Client: The target is the SPOR domain-containing protein from Acinetobacter haemolyticus: MVIVEAPSEASAPVSNDPAAAVAAEENPPQPHQASFILQVRSYPDPDSADARRAEIILNGLSADVVKSVENGKIWYRVVSGPYDSQDAAVAAQQTLQHSGIDSIVVKR

The starting nanobody, numbered sequentially along its chain, is: DVQLQESGGGLVQAGGSLRLSCAASGSISSFRMMGWWRQAPGKEREFVARITSGGNTGLADSVKGRFTISIDSAENTLALQMNRLKPEDTAVYYCFAFRRDVYWGQGTQVTVSS

Structure prediction before any mutation:
Amino acid sequence: MVIVEAPSEASAPVSNDPAAAVAAEENPPQPHQASFILQVRSYPDPDSADARRAEIILNGLSADVVKSVENGKIWYRVVSGPYDSQDAAVAAQQTLQHSGIDSIVVKR
Amino acid sequence: DVQLQESGGGLVQAGGSLRLSCAASGSISSFRMMGWWRQAPGKEREFVARITSGGNTGLADSVKGRFTISIDSAENTLALQMNRLKPEDTAVYYCFAFRRDVYWGQGTQVTVSS
Repeated sequence: MVIVEAPSEASAPVSNDPAAAVAAEENPPQPHQASFILQVRSYPDPDSADARRAEIILNGLSADVVKSVENGKIWYRVVSGPYDSQDAAVAAQQTLQHSGIDSIVVKR
Repeated sequence: DVQLQESGGGLVQAGGSLRLSCAASGSISSFRMMGWWRQAPGKEREFVARITSGGNTGLADSVKGRFTISIDSAENTLALQMNRLKPEDTAVYYCFAFRRDVYWGQGTQVTVSS
């Protein structure tokens, strides 16, 4: 068994996360409730972004990579979340900081 | 290539303890992080615990206060001490190690009877 991406599906099971107790079917964003994400680092190459995404997941947190274009250049931004509260996002930020991963909390 | 071998699984009564070990074929100091995930029958895998090369630990909420993760540098092993085991801790436990790629062990069965 050598699949990094297999653990990512287990990152947010139903109702075992106290911050997500009401979000049993949580794929879509909640349009009228505050949600928070952690923005980690943007990378110019997708392999570096995927490695950081995998590292965050191995800490027991959710993560994804979002493509963006800035000044004609493609960037791969690593994000973690969403989190239902600022406190949940800050707790996750501290977990990442203790692993040597800097991030900022962003309200959606 | 890195090989990981778990040991220490087995059958134990609820309230009991087990200590899992994970031996690595190379020096464990080369990894940025090591840890454990588990998979119960019919469920998705879930995070259990991890420890960084700097000694910082993180545990899932469901196991905090009952499980302890540690590295034994002299034995070149990762350990998971599991106390006050509950039937819901029944799962296959997988060791992982990470530096640029992730490496997984083959898993060890833990069964907690009520």

Consultant: All structures and binding changes here are computed, not measured, and reflect how a model rates each mutant's predicted interface.

Client: Is the M33N, T52H mutant predicted to enhance binding?

Consultant: No, predicted binding is about the same. In CDR1, Met33 packs against target Leu58 and Asn59, whereas Asn33 hydrogen-bonds to Asn59. In CDR2, Thr52 rests on target Ser99, while the larger His52 hydrogen-bonds to Asn59 and Ser99 and touches Thr95 and His98. The binder shifts, and its Arg50 loses a bond to the target's Thr95 backbone. Gains and losses may cancel, and the starting design remains the baseline.

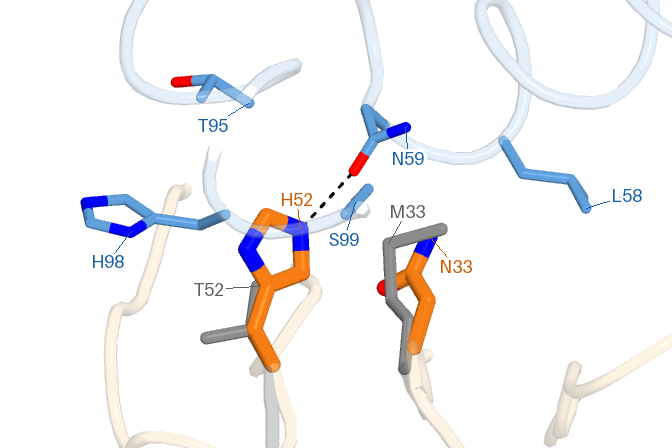
M33N and T52H near target Leu58, Asn59, Thr95, His98 and Ser99, with old side chains gray, new ones orange and target residues blue. Dashes in these pictures mark polar contacts in a single prediction; the text goes by what most predictions agree on, which may be fewer bonds.

Client: Any binding benefit from N56Q?

Consultant: No benefit or harm is predicted. Asn56 in CDR2 lies against target His98 and hydrogen-bonds to its backbone. The longer glutamine keeps the packing but loses the bond as the binder shifts, so that bond seems dispensable.

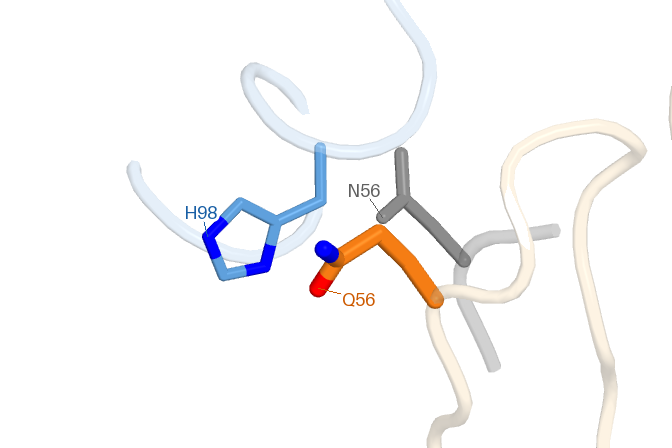
N56Q beside target His98.

Client: Will the target be bound less tightly after F98D?

Consultant: Yes, far less tightly, by prediction. Phe98 in CDR3 covers Glu55 and Leu58 on a target helix, and the mutant cannot be placed reliably. Aspartate probably fits poorly because it brings negative charge beside a glutamate and a hydrophobic leucine.

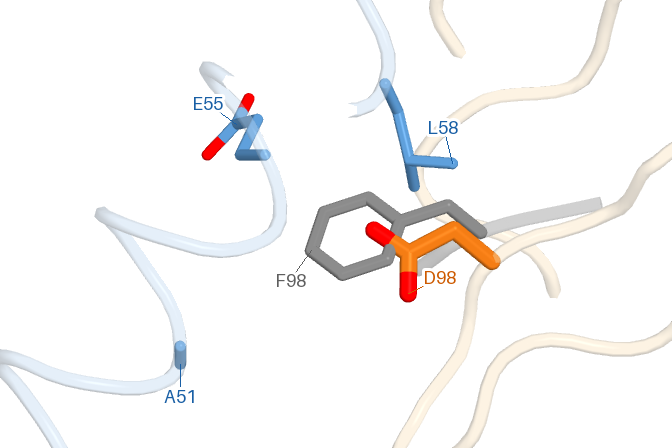
F98D with target Ala51, Glu55 and Leu58.

Client: Is R50K worth pursuing for binding?

Consultant: No, it is predicted to bind much worse, with no dependable pose. Arg50 in CDR2 hydrogen-bonds to target Asn59, Ser99 and the Thr95 backbone. Lysine keeps the charge but lacks arginine's broad, branched tip, so charge alone appears insufficient.

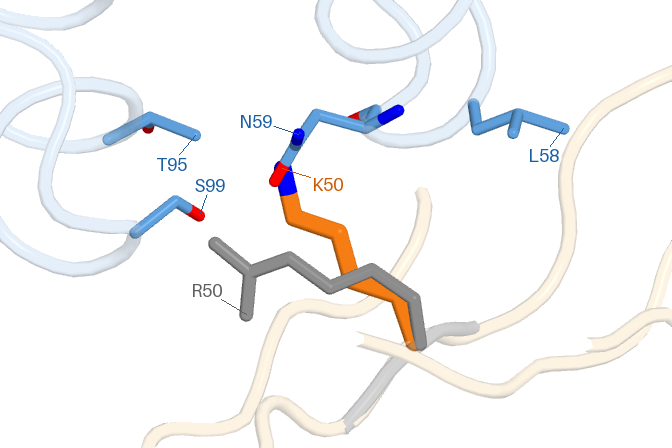
R50K laid onto the earlier pose, near target Leu58, Asn59, Thr95 and Ser99.

Client: Say whether M33I raises binding.

Consultant: It doesn't; it lowers predicted binding and leaves the placement uncertain. Isoleucine is hydrophobic too, but it branches near the backbone and may not settle against target Leu58 and Asn59 as flexible methionine does.

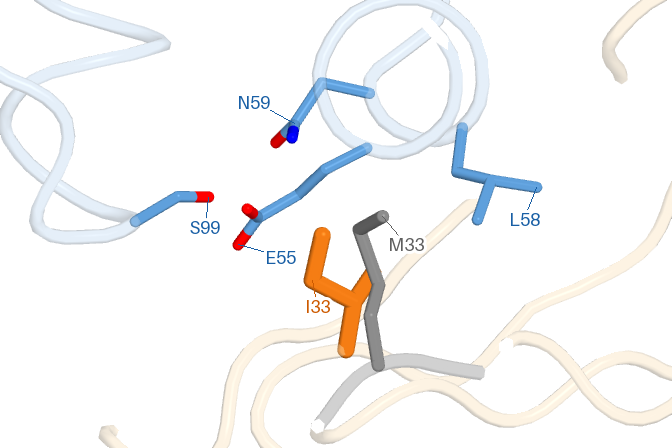
M33I with target Glu55, Leu58, Asn59 and Ser99.

Client: Do R32T and F96M together enhance binding?

Consultant: No, they greatly reduce it in the model. Arg32 in CDR1 forms a salt bridge with target Glu55, though it also sits near the positive target Arg52. Phe96 in CDR3 packs against target Leu58. The mutant gives up both the charge and the ring, and has no reliable pose to show which matters more.

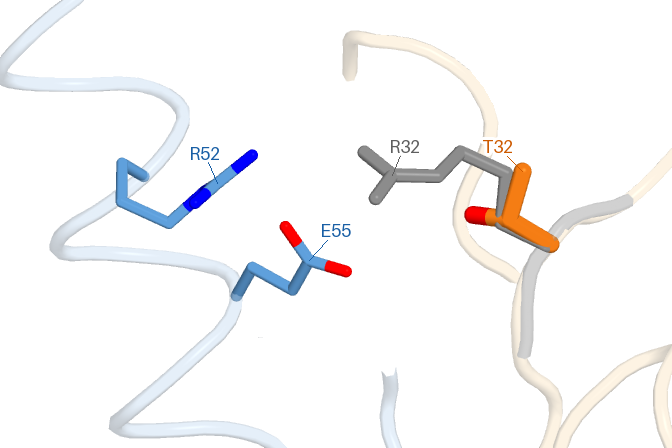
R32T laid onto the earlier pose, near target Arg52 and Glu55.

Client: Does R32Y bring any benefit?

Consultant: None. It's a predicted liability. Tyrosine cannot form the salt bridge with target Glu55, and its rigid ring may be awkward here, but the pose is too uncertain to tell.

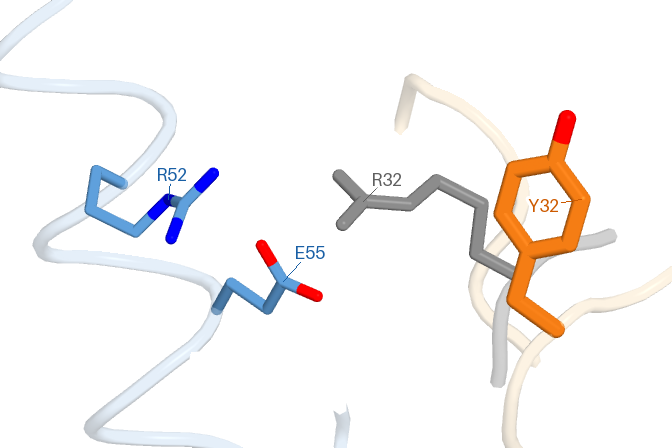
R32Y near target Arg52 and Glu55.

Client: Will binding be looser after R50N with N56K?

Consultant: No, it is expected to be about equally tight. In a shifted pose, Asn50 keeps the hydrogen bond to target Asn59 but not those to Ser99 and Thr95. Lys56 packs on target His98 without the backbone bond. So Arg50 is replaceable in this pairing, although the contacts don't explain why it fares better than R50K.

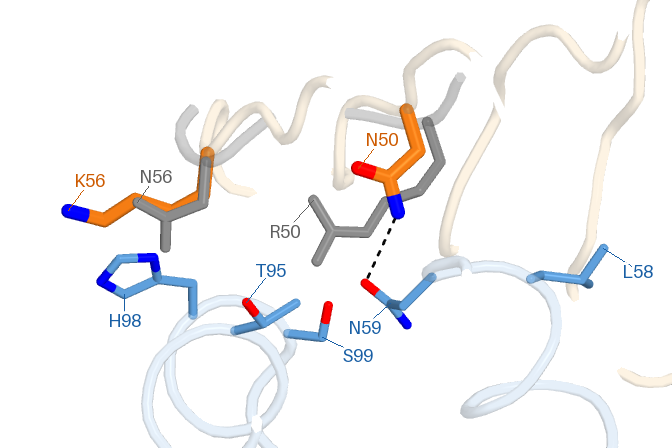
R50N and N56K with target Leu58, Asn59, Thr95, His98 and Ser99.

Client: Is R32G with N56D worth pursuing?

Consultant: No, modelled binding is worse, and no clear pose emerges. Glycine removes the salt bridge to target Glu55 and may loosen CDR1, while aspartate adds a charge where Asn56 meets target His98. Either could be responsible.

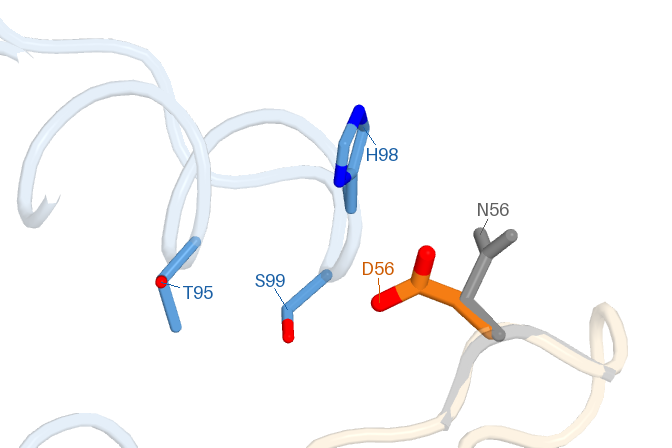
N56D laid onto the earlier pose, near target Thr95, His98 and Ser99.

Client: Tell me whether R32L raises binding.

Consultant: It doesn't; predicted binding is essentially flat. Leu32 makes no lasting contact with the target, so the Glu55 salt bridge is not essential. Relief of repulsion from target Arg52 may offset its loss, though that doesn't explain why tyrosine does worse.

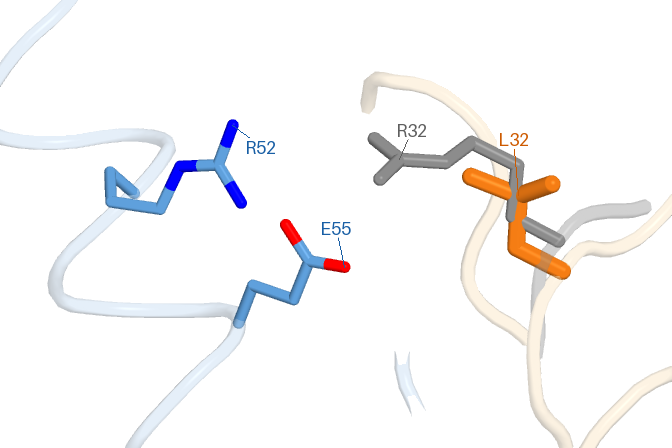
R32L near target Arg52 and Glu55.

Client: Does the R32H, T52N mutant enhance binding?

Consultant: No, predicted binding drops sharply. Mostly uncharged histidine is a poor salt-bridge partner for target Glu55, and asparagine lacks the methyl group that Thr52 can offer target Ser99. With both changed and no trustworthy pose, the cause stays open.

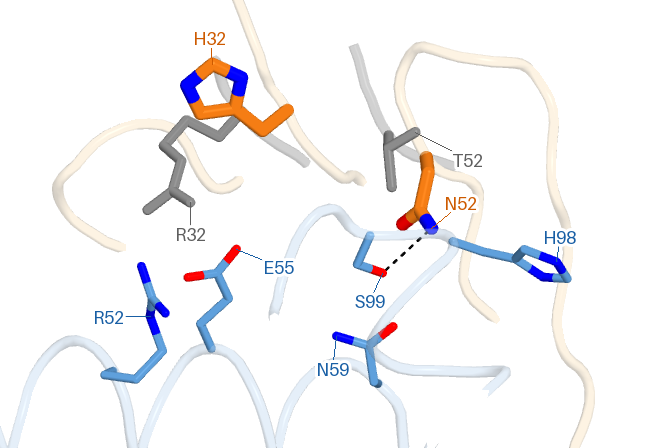
R32H and T52N with target Arg52, Glu55, Asn59, His98 and Ser99.

Client: Any benefit from G58L with V102I?

Consultant: Yes, a predicted benefit, and this mutant becomes the baseline. The binder's Gly58 in CDR2 makes no lasting contact, whereas leucine there grazes target Asn59 and Thr95. In CDR3, Ile102 packs against target Leu58 as valine does, with a little more bulk. The binder shifts, and the added hydrophobic surface may improve the fit, but neither change can take the credit alone.

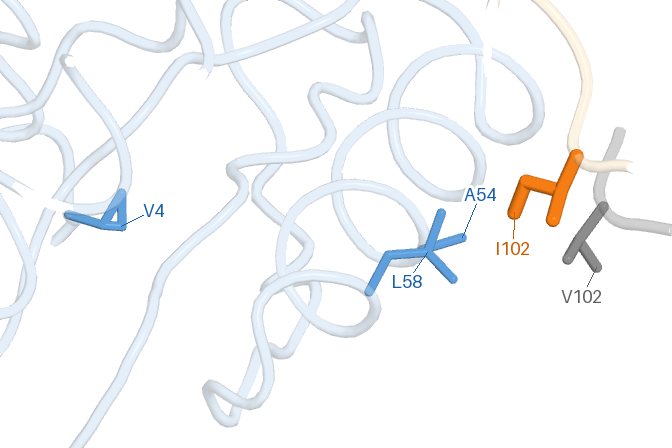
V102I with target Val4, Ala54 and Leu58.

Client: Will the target be held less tightly after M33T with I102V?

Consultant: Yes, much less tightly in the prediction. Thr33 loses methionine's packing on target Leu58 and Asn59 and only brushes Ser99, while the binder's Thr52 loses its contact with Ser99. The restored Val102 still meets target Leu58. That makes position 33 the likelier cause, though it isn't isolated.

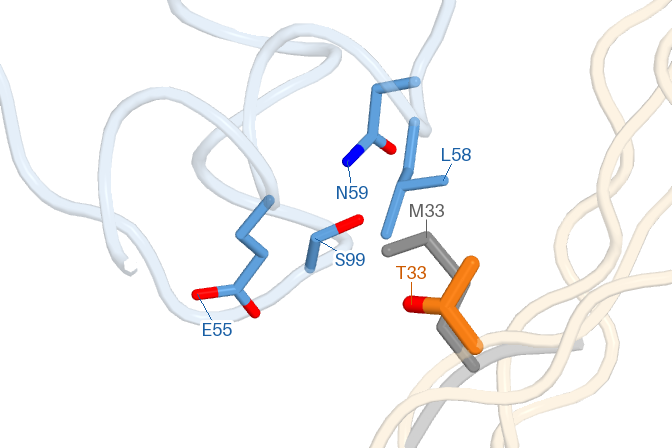
M33T with target Glu55, Leu58, Asn59 and Ser99.

Client: Is T52D worth pursuing?

Consultant: No, it is expected to bind worse. Threonine packs on target Ser99, but aspartate hardly reaches His98 or Ser99. As the binder shifts, its Arg50 trades the Thr95 backbone bond for one to Ser99, its Leu58 packs on Asn59, and its Asn56 loses hold of His98. A negative charge seems to unsettle this edge of the interface.

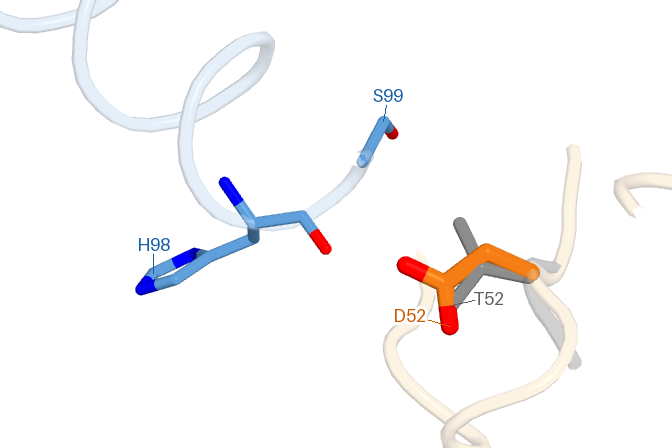
T52D near target His98 and Ser99, with the old binder laid onto the new pose.

Client: Say whether M33Y with F98I raises binding.

Consultant: It doesn't; predicted binding falls a long way, and the placement is unreliable. Both of these binder positions bear on target Leu58. A bulky ring at one and branching near the backbone at the other may spoil the fit around it, but their effects can't be separated.

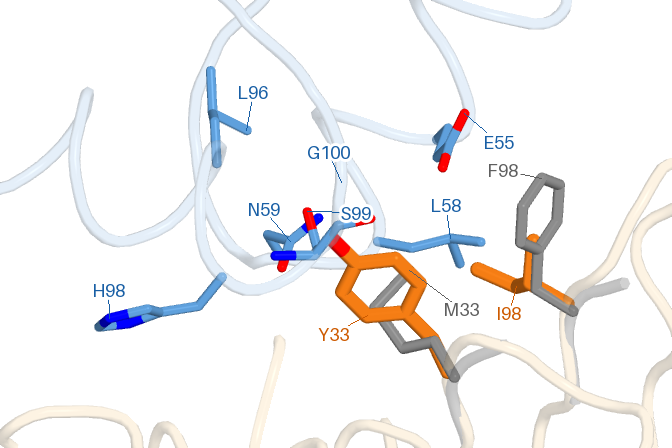
M33Y and F98I laid onto the earlier pose, near target Glu55, Leu58, Asn59, His98 and Ser99.

Client: Do R32N and F96L enhance binding?

Consultant: No, they reduce computed binding severely, leaving no convincing pose. Asparagine gives up the salt bridge to target Glu55, and leucine removes the ring that lies on target Leu58. Both mutants that replace Phe96 fare very poorly, which suggests the ring matters, but both also change Arg32.

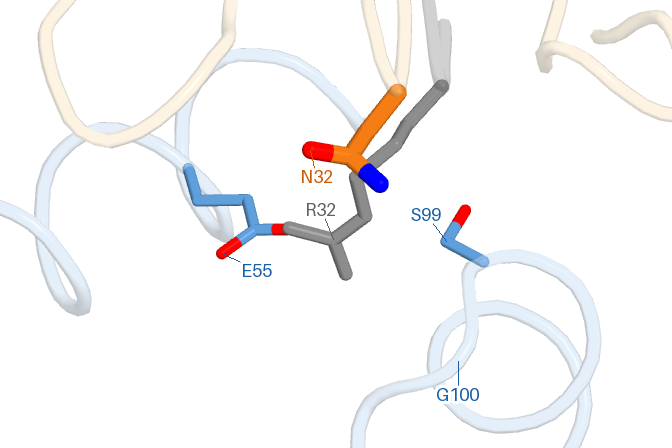
R32N with target Glu55, Ser99 and Gly100.

Client: Is there any benefit from N56D with L58Y?

Consultant: None. The pair is a large predicted liability. The binder adopts a different pose, in which Asp56 no longer contacts target His98. Its Tyr58 lies on target Ser99 and Gly100, whereas the leucine sits by Asn59 and Thr95. The new charge, the larger ring or both may displace CDR2.

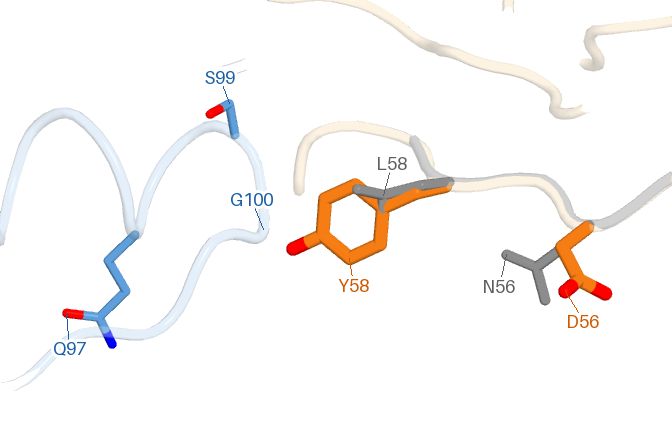
N56D and L58Y near target Gln97, Ser99 and Gly100, with the old binder laid onto the new pose.

Client: Will binding be less tight after M33Y with N56Q?

Consultant: Yes, it is predicted to be less tight. Tyr33 keeps methionine's packing partners, reaches target Ser99, and hydrogen-bonds to Glu55 and Asn59. The binder's Arg32 and Trp37 gain bonds to the target backbone at Gly100 and Leu58, respectively. However, its Thr52 leaves Ser99, and Gln56 touches His98 without hydrogen-bonding. N56Q is neutral in the starting design, so tyrosine is the likelier cause, though the contacts don't readily explain the decline.

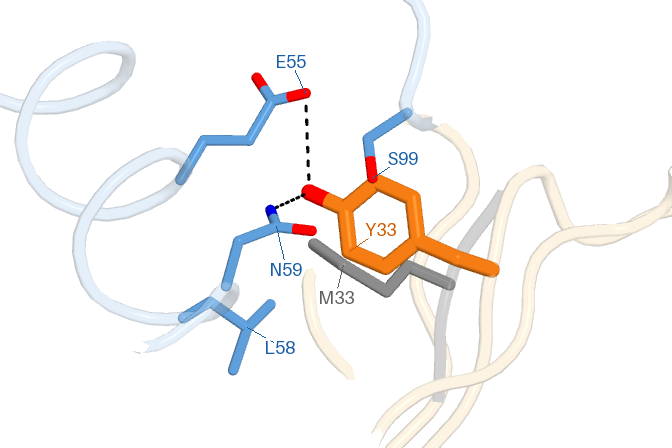
M33Y with target Glu55, Leu58, Asn59 and Ser99.

Client: Is F98L worth pursuing?

Consultant: Yes, it is predicted to bind better, and it becomes the baseline. Leu98 packs against target Glu55 and Leu58, just as phenylalanine does. The contacts alone don't account for the gain, but a smaller hydrophobic side chain, branching farther out than isoleucine, may sit more comfortably on the helix.

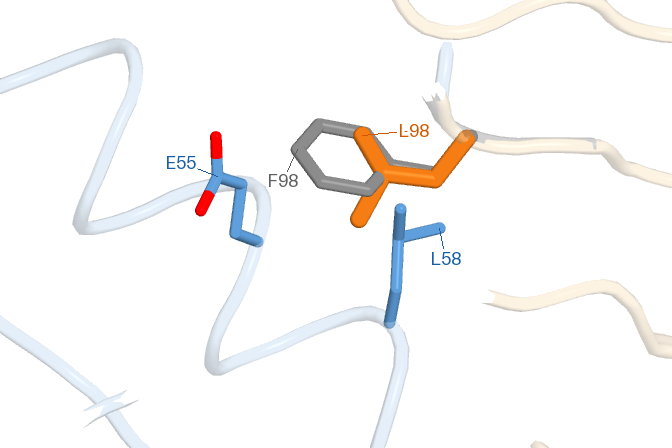
F98L against target Glu55 and Leu58, with the old binder laid onto the new pose.

Client: Which design is best overall?

Consultant: The one carrying G58L, V102I and F98L. It is predicted to bind far better than the starting design, with moderate confidence in the modelled interface. Its sequence is: DVQLQESGGGLVQAGGSLRLSCAASGSISSFRMMGWWRQAPGKEREFVARITSGGNTLLADSVKGRFTISIDSAENTLALQMNRLKPEDTAVYYCFALRRDIYWGQGTQVTVSS

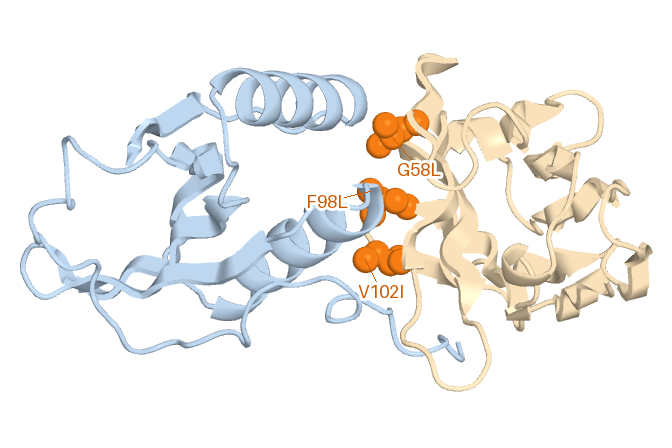
The final complex, with the target pale blue, the binder pale orange and side chains that differ from the start as orange spheres.

Client: What does this target want from a binder?

Consultant: The predictions favor hydrophobic cover around the target's Leu58, supplied by the binder's Met33, Phe47, Phe96, Leu98, Ile102 and Trp104. The framework extends that surface, with Trp37 on target Ile57, and Tyr94 and Trp104 against the target's N-terminal stretch. Shape appears to matter: leucine is preferred at binder position 98, flexible methionine suits 33, and the ring at 96 is safest kept. Leucine at 58 and isoleucine at 102 are favored as a pair.

Beside that patch, the predictions favor a hydrogen-bonding side chain at binder position 50 for target Asn59, with Thr52 against Ser99 and Asn56 against His98. Glutamine also serves at 56. Arg32 pairs with target Glu55, though leucine is tolerated there.

They disfavor aspartate at binder positions 52 and 98, lysine at 50, tyrosine at 32 and isoleucine at 33. Aspartate at 56, threonine or tyrosine at 33, and tyrosine at 58 also look risky, although they appear only alongside other changes. Overall, the predictions favor a close hydrophobic fit over simply adding hydrogen bonds.